Substitutions in a minibinder against an archaeal protein

An arginine on a target helix stood out at this site, its long, charged side chain lying beside a hydrophobic patch. The target was an archaeal pyridoxamine 5'-phosphate oxidase N-terminal domain-containing protein, and the binder was a 64-residue minibinder. All structures and binding effects here were computed, so experiments might show something different.

Target sequence: MSPVLVMREPREISPPRPMPDCWFSMTRDFASVEQQVRKKTFGILSTIDKSGRPHSTGILYGVSSPDTHFALYILAGANYVKVRNIRRDPRVSLVVTFPRYYLRFVPASYVMFRGTAEILPFDDHDGRAAFQGSRILRMNLNMDVDSKNLVFIRIRPEPHVVCYGLGIGLMEFRNHPENAGYSVTIPASRL

Starting binder: MSLLERFNKSKDPEEKLAIAQQMVHKADDLEEAGVKNLSPHDEAMLAAAAHNILHPEDLEKAAQ

Co-folded model of the target and the binder:
């Protein structure tokens, strides 16, 4: 176990800088959570292996069009362990983290989706559209990679989405840290 | 030392994946800031992150 360093140095007090969206107070509803999730591309995907044990890996995700059912798409090798696990048992979870670069004492925020996954071909129109959302995702689509070896994983989340720290203002977090955990519900029209 | 230099020097697959995650977070920050013209160094960083998260083959070898 690595030692944990405790910082005791006085900090320079400066005027606040503009903060990323995850630092300001926001409505605690799915629309607001979705806005934040669309700004990130890294997540931890958990699948169930053949022994019934969790298997977790880092992935890049894209999000479905905002005018359709909410889904998350992941590009993966067709023979990868995560893909074989999903073909056997479609139950998955995905955790998206939101780092806090300027405040070392504040834990990272996160959103956790639980749901089911489906394996789709690499030419899936909605998967490819979801990967147009940022430069890094477009790089995945445009890499000189044999497309016969790639698939999309589509995650359809369960309605209840667990959130920690997201959209909790600094004063609220400092004064009422017990309010940091909450859940939001995906509207039935978006399921 | 930059994230890309640390990534290239590391010989530990787990460390390389951790650095790749940091590179993705930086890429997300650049996207949110609206940076349109990436330096060649930042382009290389994004490409390394995208490739190694898509293809973590050292850690994703087939199970039975």
């Amino acid at each position: 176990m690595s030692p944990v360093l405790v910082m005791r140095e006085p900090r320079e007090i400066s005027p606040p800088r503009p903060m990323p969206d995850c630092w300001f107070s926001m409505t605690r509803d799915f629309a607001s959570v979705e806005q934040q999730v669309r700004k990130k591309t890294f997540g931890i995907l958990s699948t169930i292996d053949k022994s019934g044990r969790p298997h977790s890996t880092g992935i890049l995700y894209g999000v479905s069009s905002p005018d359709t059912h909410f889904a998350l798409y992941i590009l993966a090798g067709a023979n990868y362990v995560k893909v074989r696990n999903i073909r056997r048992d479609p139950r998955v979870s995905l955790v998206v983290t939101f780092p806090r670069y300027y405040l070392r004492f504040v834990p990272a925020s996160y959103v956790m989706f639980r749901g089911t996954a489906e394996i789709l071909p690499f030419d899936d129109h909605d998967g490819r559209a979801a990967f147009q959302g940022s430069r890094i995702l477009r790089m995945n689509l445009n890499m000189d990679v044999d497309s016969k070896n790639l698939v999309f994983i589509r995650i359809r989340p369960e309605p209840h989405v667990v959130c920690y720290g997201l959209g909790i203002g600094l004063m609220e977090f400092r004064n009422h840290p017990e309010n940091a955990g909450y859940s939001v519900t995906i509207p039935a029209s978006r399921l | 030392m930059s994230l890309l230099e640390r990534f290239n020097k590391s010989k530990d697959p787990e460390e390389k994946l951790a650095i790749a995650q940091q590179m993705v977070h930086k890429a997300d920050d650049l996207e949110e800031a609206g940076v349109k013209n990436l330096s060649p160094h930042d382009e290389a960083m994004l490409a390394a992150a995208a490739h190694n998260i898509l293809h973590p083959e050292d850690l994703e070898k087939a199970a039975q």

Mutant E31->D/I53->T, assessed against the target, showed a large loss in predicted affinity. In the starting binder, E31 on helix 2 touched target S134 and hydrogen-bonded to the R135 backbone, while I53 on helix 3 rested against target F42, I59 and L60. The mutant could not be placed reliably. Shorter reach at 31 or a small polar residue facing that hydrophobic patch could have been responsible.

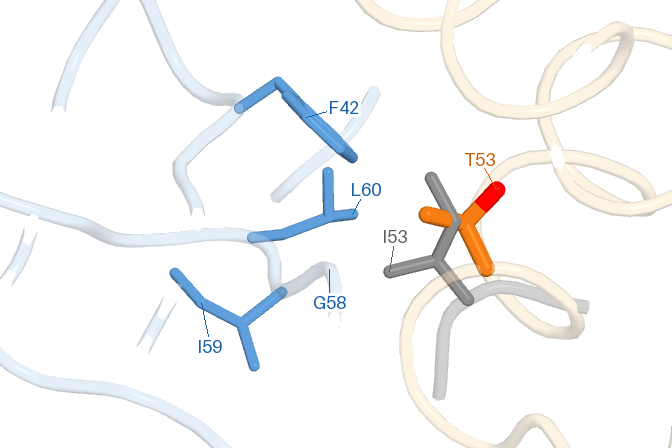
I53->T laid onto the earlier pose near target F42, G58, I59 and L60, with the old side chain gray, the new one orange and target residues blue. In every panel, a dashed line is a polar contact in that particular model; the text goes by what most predictions agree on, which may be fewer bonds.

What M1->E did to predicted binding, relative to the starting design, was reduce it sharply. Neither residue at this terminal position kept contact with the target. Binder I53 lost target F42 and binder L54 lost target L75, but the contacts did not reveal why.

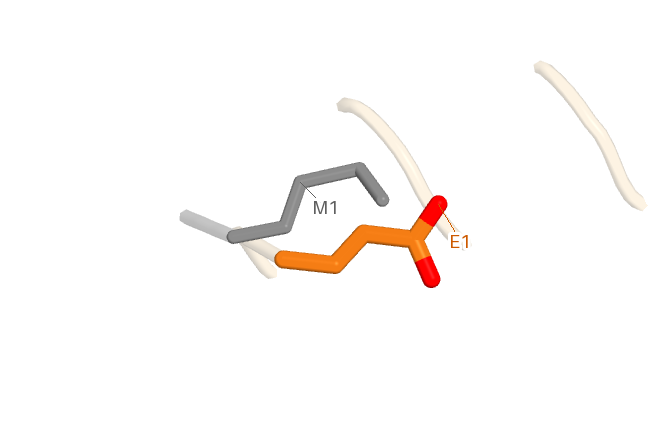
M1->E, with no target residue near enough to draw.

As a result of A49->G, modelled affinity decreased greatly. A49 on helix 3 had only grazed target I136. Glycine made no lasting contact, the pose shifted, and binder P56 left target Y80. Glycine's flexibility may have loosened the helix.

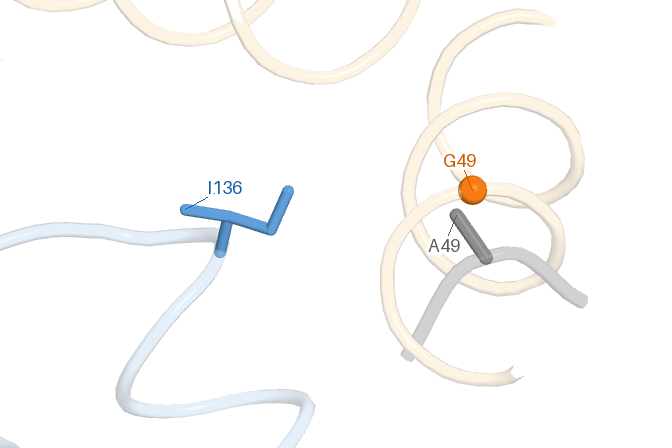
A49->G beside target I136.

With M1->E/P56->F, predicted binding improved greatly, and this became the best design so far. P56 on helix 3 had leaned on target Y80, whereas neither F56 nor E1 held a contact. Elsewhere, binder L46 gained target I136, binder L54 gained target N140, and binder E57 hydrogen-bonded to the backbone of target V81. Binder V24 lost target I136, and L54 lost its backbone bond to Y80. Since M1->E alone had fared badly, replacing the proline probably drove the gain, perhaps by letting the end of the helix settle differently.

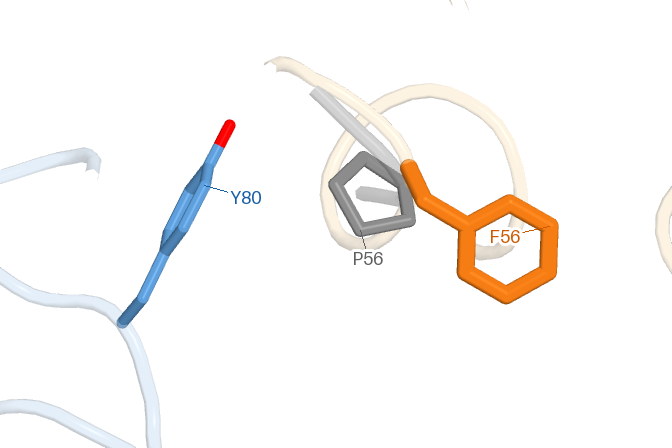
P56->F beside target Y80.

The predicted call on D29->S/H51->F was reduced binding. Serine on helix 2 lost the hydrogen bond from D29 to target Y101, while phenylalanine on helix 3 lay against target M143 as histidine had. Either substitution could have carried the cost.

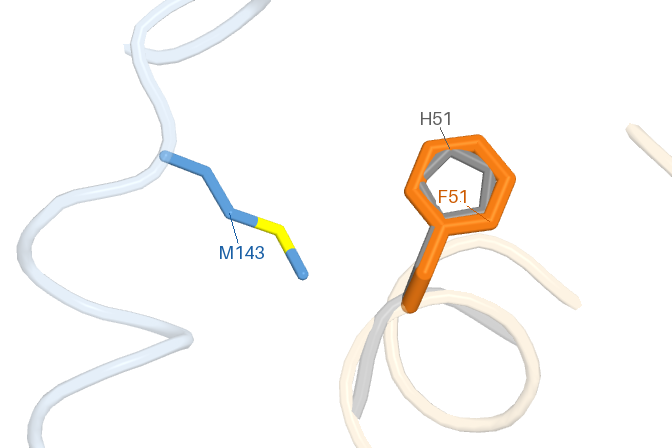
H51->F beside target M143.

The E32->D mutant was expected to leave the binder about as able to bind, and was not kept. The shorter acid on helix 2 preserved both the packing and the salt bridge with target K39, which probably explained the tolerance.

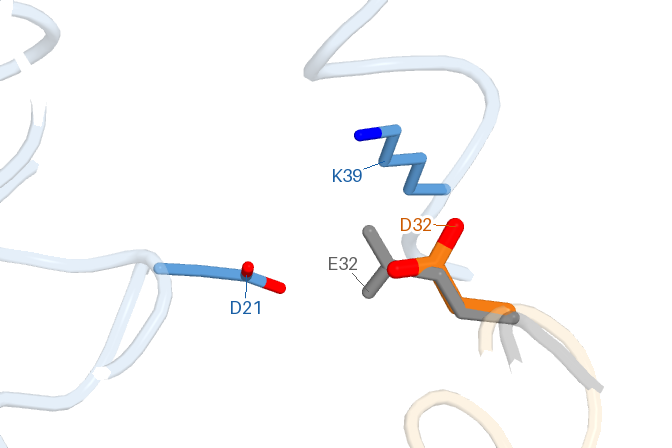
E32->D with target D21 and K39.

Mutant L46->R, modelled against the target, gave a large loss in affinity. L46 on helix 3 had nestled among target R135, I136 and M139. Arginine lost I136 and brought its positive charge close to R135, and binder E31 lost its bond to that residue's backbone. Charge repulsion and poorer hydrophobic packing were the likely causes.

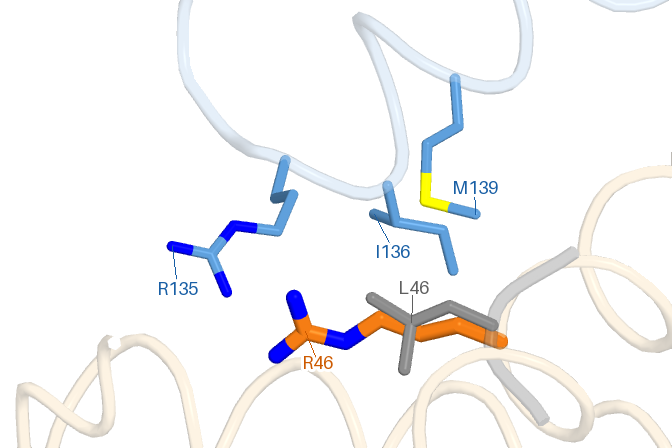
L46->R among target R135, I136 and M139.

What L54->V/E57->F did to computed binding, relative to the best design so far, was weaken it severely. On helix 3, L54 had packed against target L75 and N140, but the shorter valine only brushed Y80, N140 and M143. Binder E57 had met target Y80 and V81 and bonded to the V81 backbone, whereas phenylalanine merely skimmed target G58 and K82. Both positions lost close contacts, so the blame could not be divided.

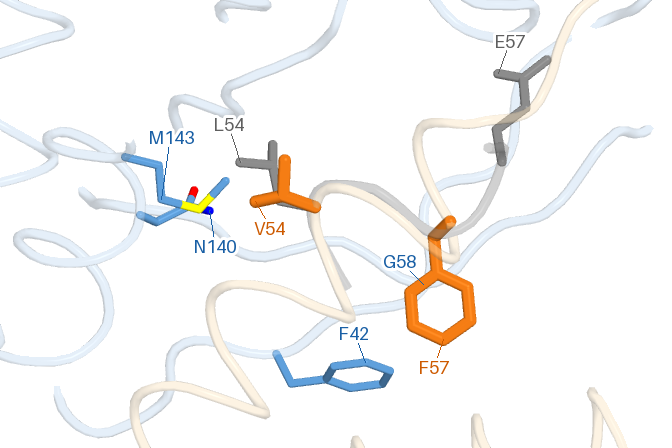
L54->V/E57->F, with the old binder laid onto the new pose, near target F42, G58, N140 and M143.

As a result of E57->V, predicted affinity fell steeply. Valine kept none of the glutamate's contacts with target Y80 and V81, and neighbouring binder D58 also let go of Y80. This suggested that position 57 needed reach and a hydrogen-bond acceptor, a combination that neither valine nor phenylalanine offered.

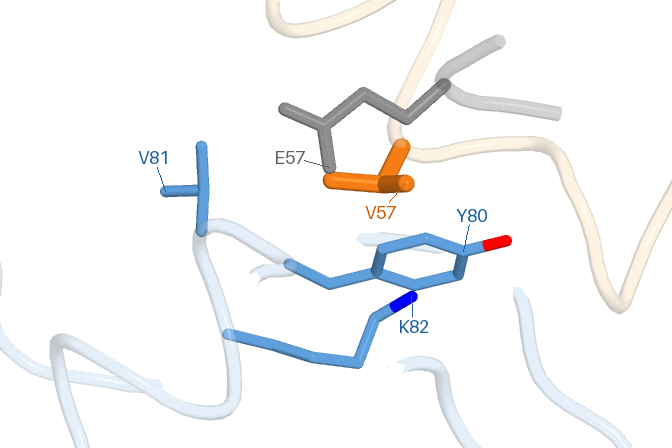
E57->V with target Y80, V81 and K82.

With H25->N/D58->L, modelled binding weakened greatly. H25 on helix 2 had rested on target P99, and D58 on helix 3 had touched and hydrogen-bonded to target Y80. Neither replacement held a contact, the pose moved, and binder L46 and A50 came away from target I136. Losing the ring, the acid or both might have unsettled the fit.

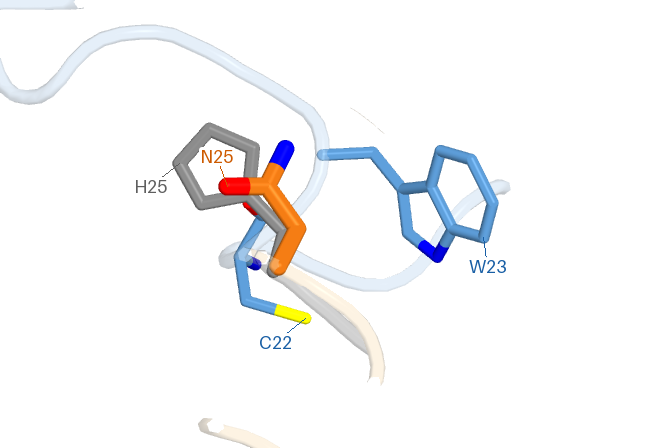
H25->N, with the old binder laid onto the new pose, near target C22 and W23.

For L17->M, the predicted call was enhanced binding, and the substitution joined the best design so far. L17 on helix 2 had made no persistent contact, but methionine reached target F42 and G58. Its longer, flexible side chain apparently extended the hydrophobic interface.

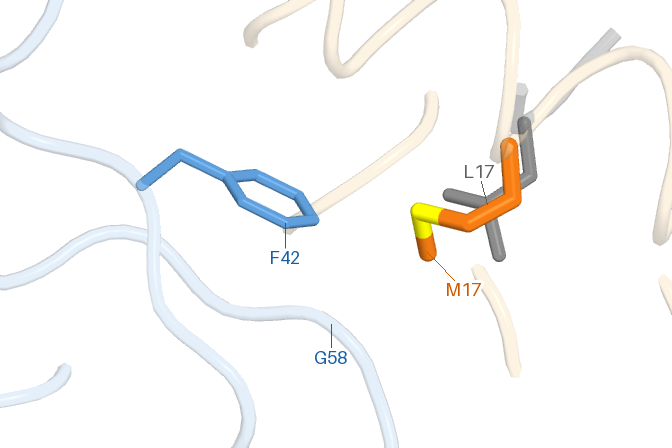
L17->M with target F42 and G58.

The L46->M/L54->V mutant was predicted to leave the binder less able to bind. Methionine kept target M139 but gave up R135 and I136, and valine made only glancing contact with target L75, Y80, N140 and L150. Leucine seemed to fill both places better, although neither substitution was tested alone.

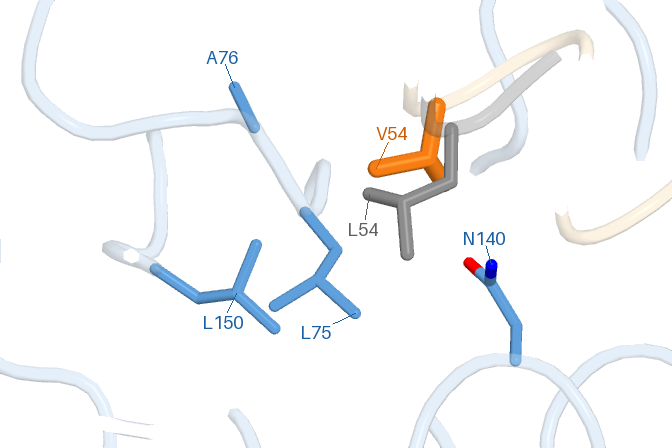
L54->V with target L75, A76, N140 and L150.

Mutant E43->D, assessed against the target, showed about the same predicted affinity and was set aside. Either acid on helix 3 formed a salt bridge with target R135, so side-chain length appeared to matter little there.

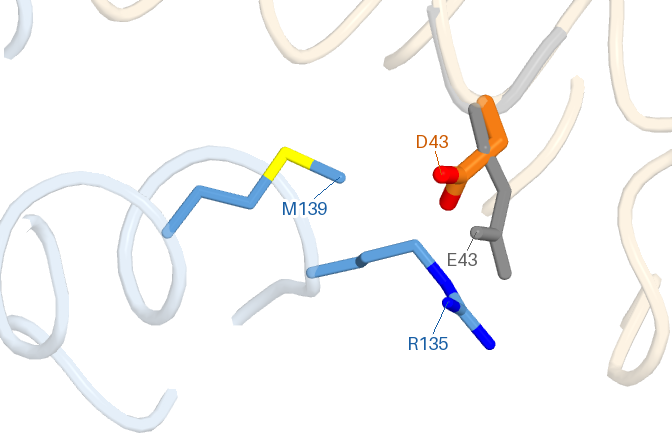
E43->D with target R135 and M139.

What D29->E/E32->Q did to predicted binding was essentially nothing, and the best design so far stood. Binder D29 by then only brushed target K40 and Y101, and glutamate just grazed Y101. Glutamine still lay against target K39 without the salt bridge, hinting that this charge pair contributed little.

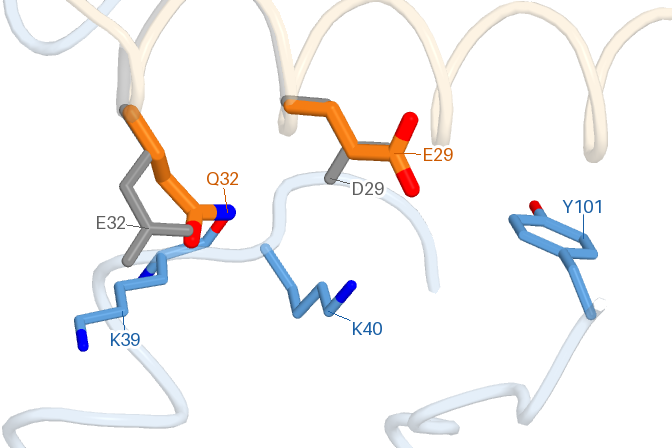
D29->E/E32->Q with target K39, K40 and Y101.

As a result of H51->L, computed affinity decreased. Leucine touched target M143 just as histidine had, and binder H55 even gained a hydrogen bond to target Y80, so the contacts did not explain the loss. Together with the earlier phenylalanine mutant, it suggested that hydrophobic bulk was no substitute for histidine's polar ring.

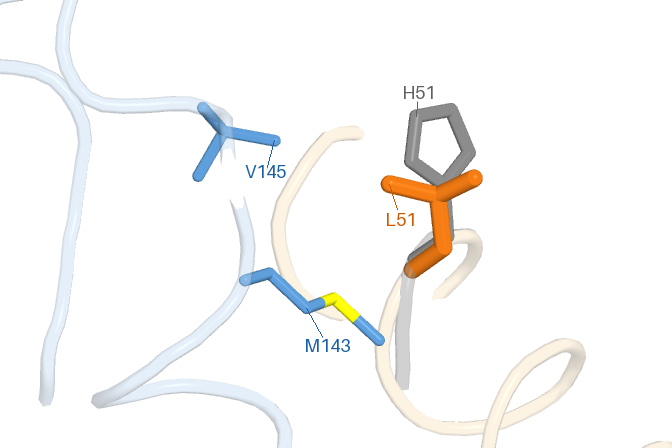
H51->L with target M143 and V145.

The best design overall carried M1->E/L17->M/P56->F and was predicted to bind far better than the start, with a confidently modelled interface.

Final binder: ESLLERFNKSKDPEEKMAIAQQMVHKADDLEEAGVKNLSPHDEAMLAAAAHNILHFEDLEKAAQ

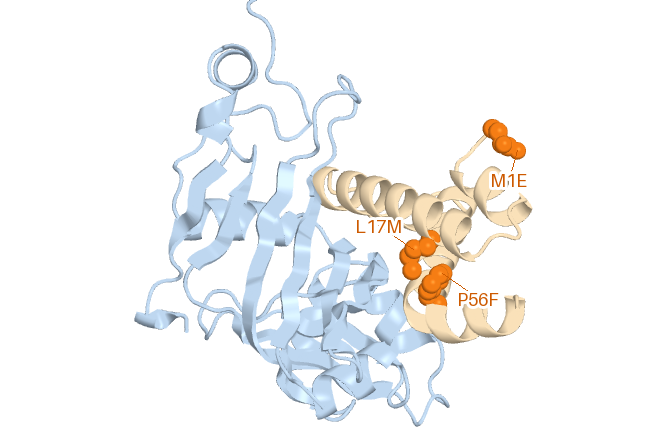
The final complex, with the target pale blue, the binder pale orange and side chains that differ from the start as orange spheres.

The predictions favored hydrophobic cover for the target's F42 patch, supplied by binder M17, V24 and I53. They also favored leucine at binder 46, against target R135, I136 and M139, and probably at 54, against target L75 and N140. Around this core, the preferred design used binder E57 to bond to the target V81 backbone, D58 to bond to target Y80, and E31 to reach the target R135 backbone. It kept histidine at 25 and 51 and alanine at 49, and had phenylalanine in place of proline at 56. The evidence for binder positions 25, 31, 53, 54, 56 and 58 came only from paired substitutions, and binder D28, bonded to target T41, was never varied.

Shorter acids were tolerated at binder 32 and 43. The predictions disfavored a positive charge at 46 beside target R135, glycine at 49, hydrophobic replacements at 51 or 57, and mutants that shortened the side chains at 53 or 54.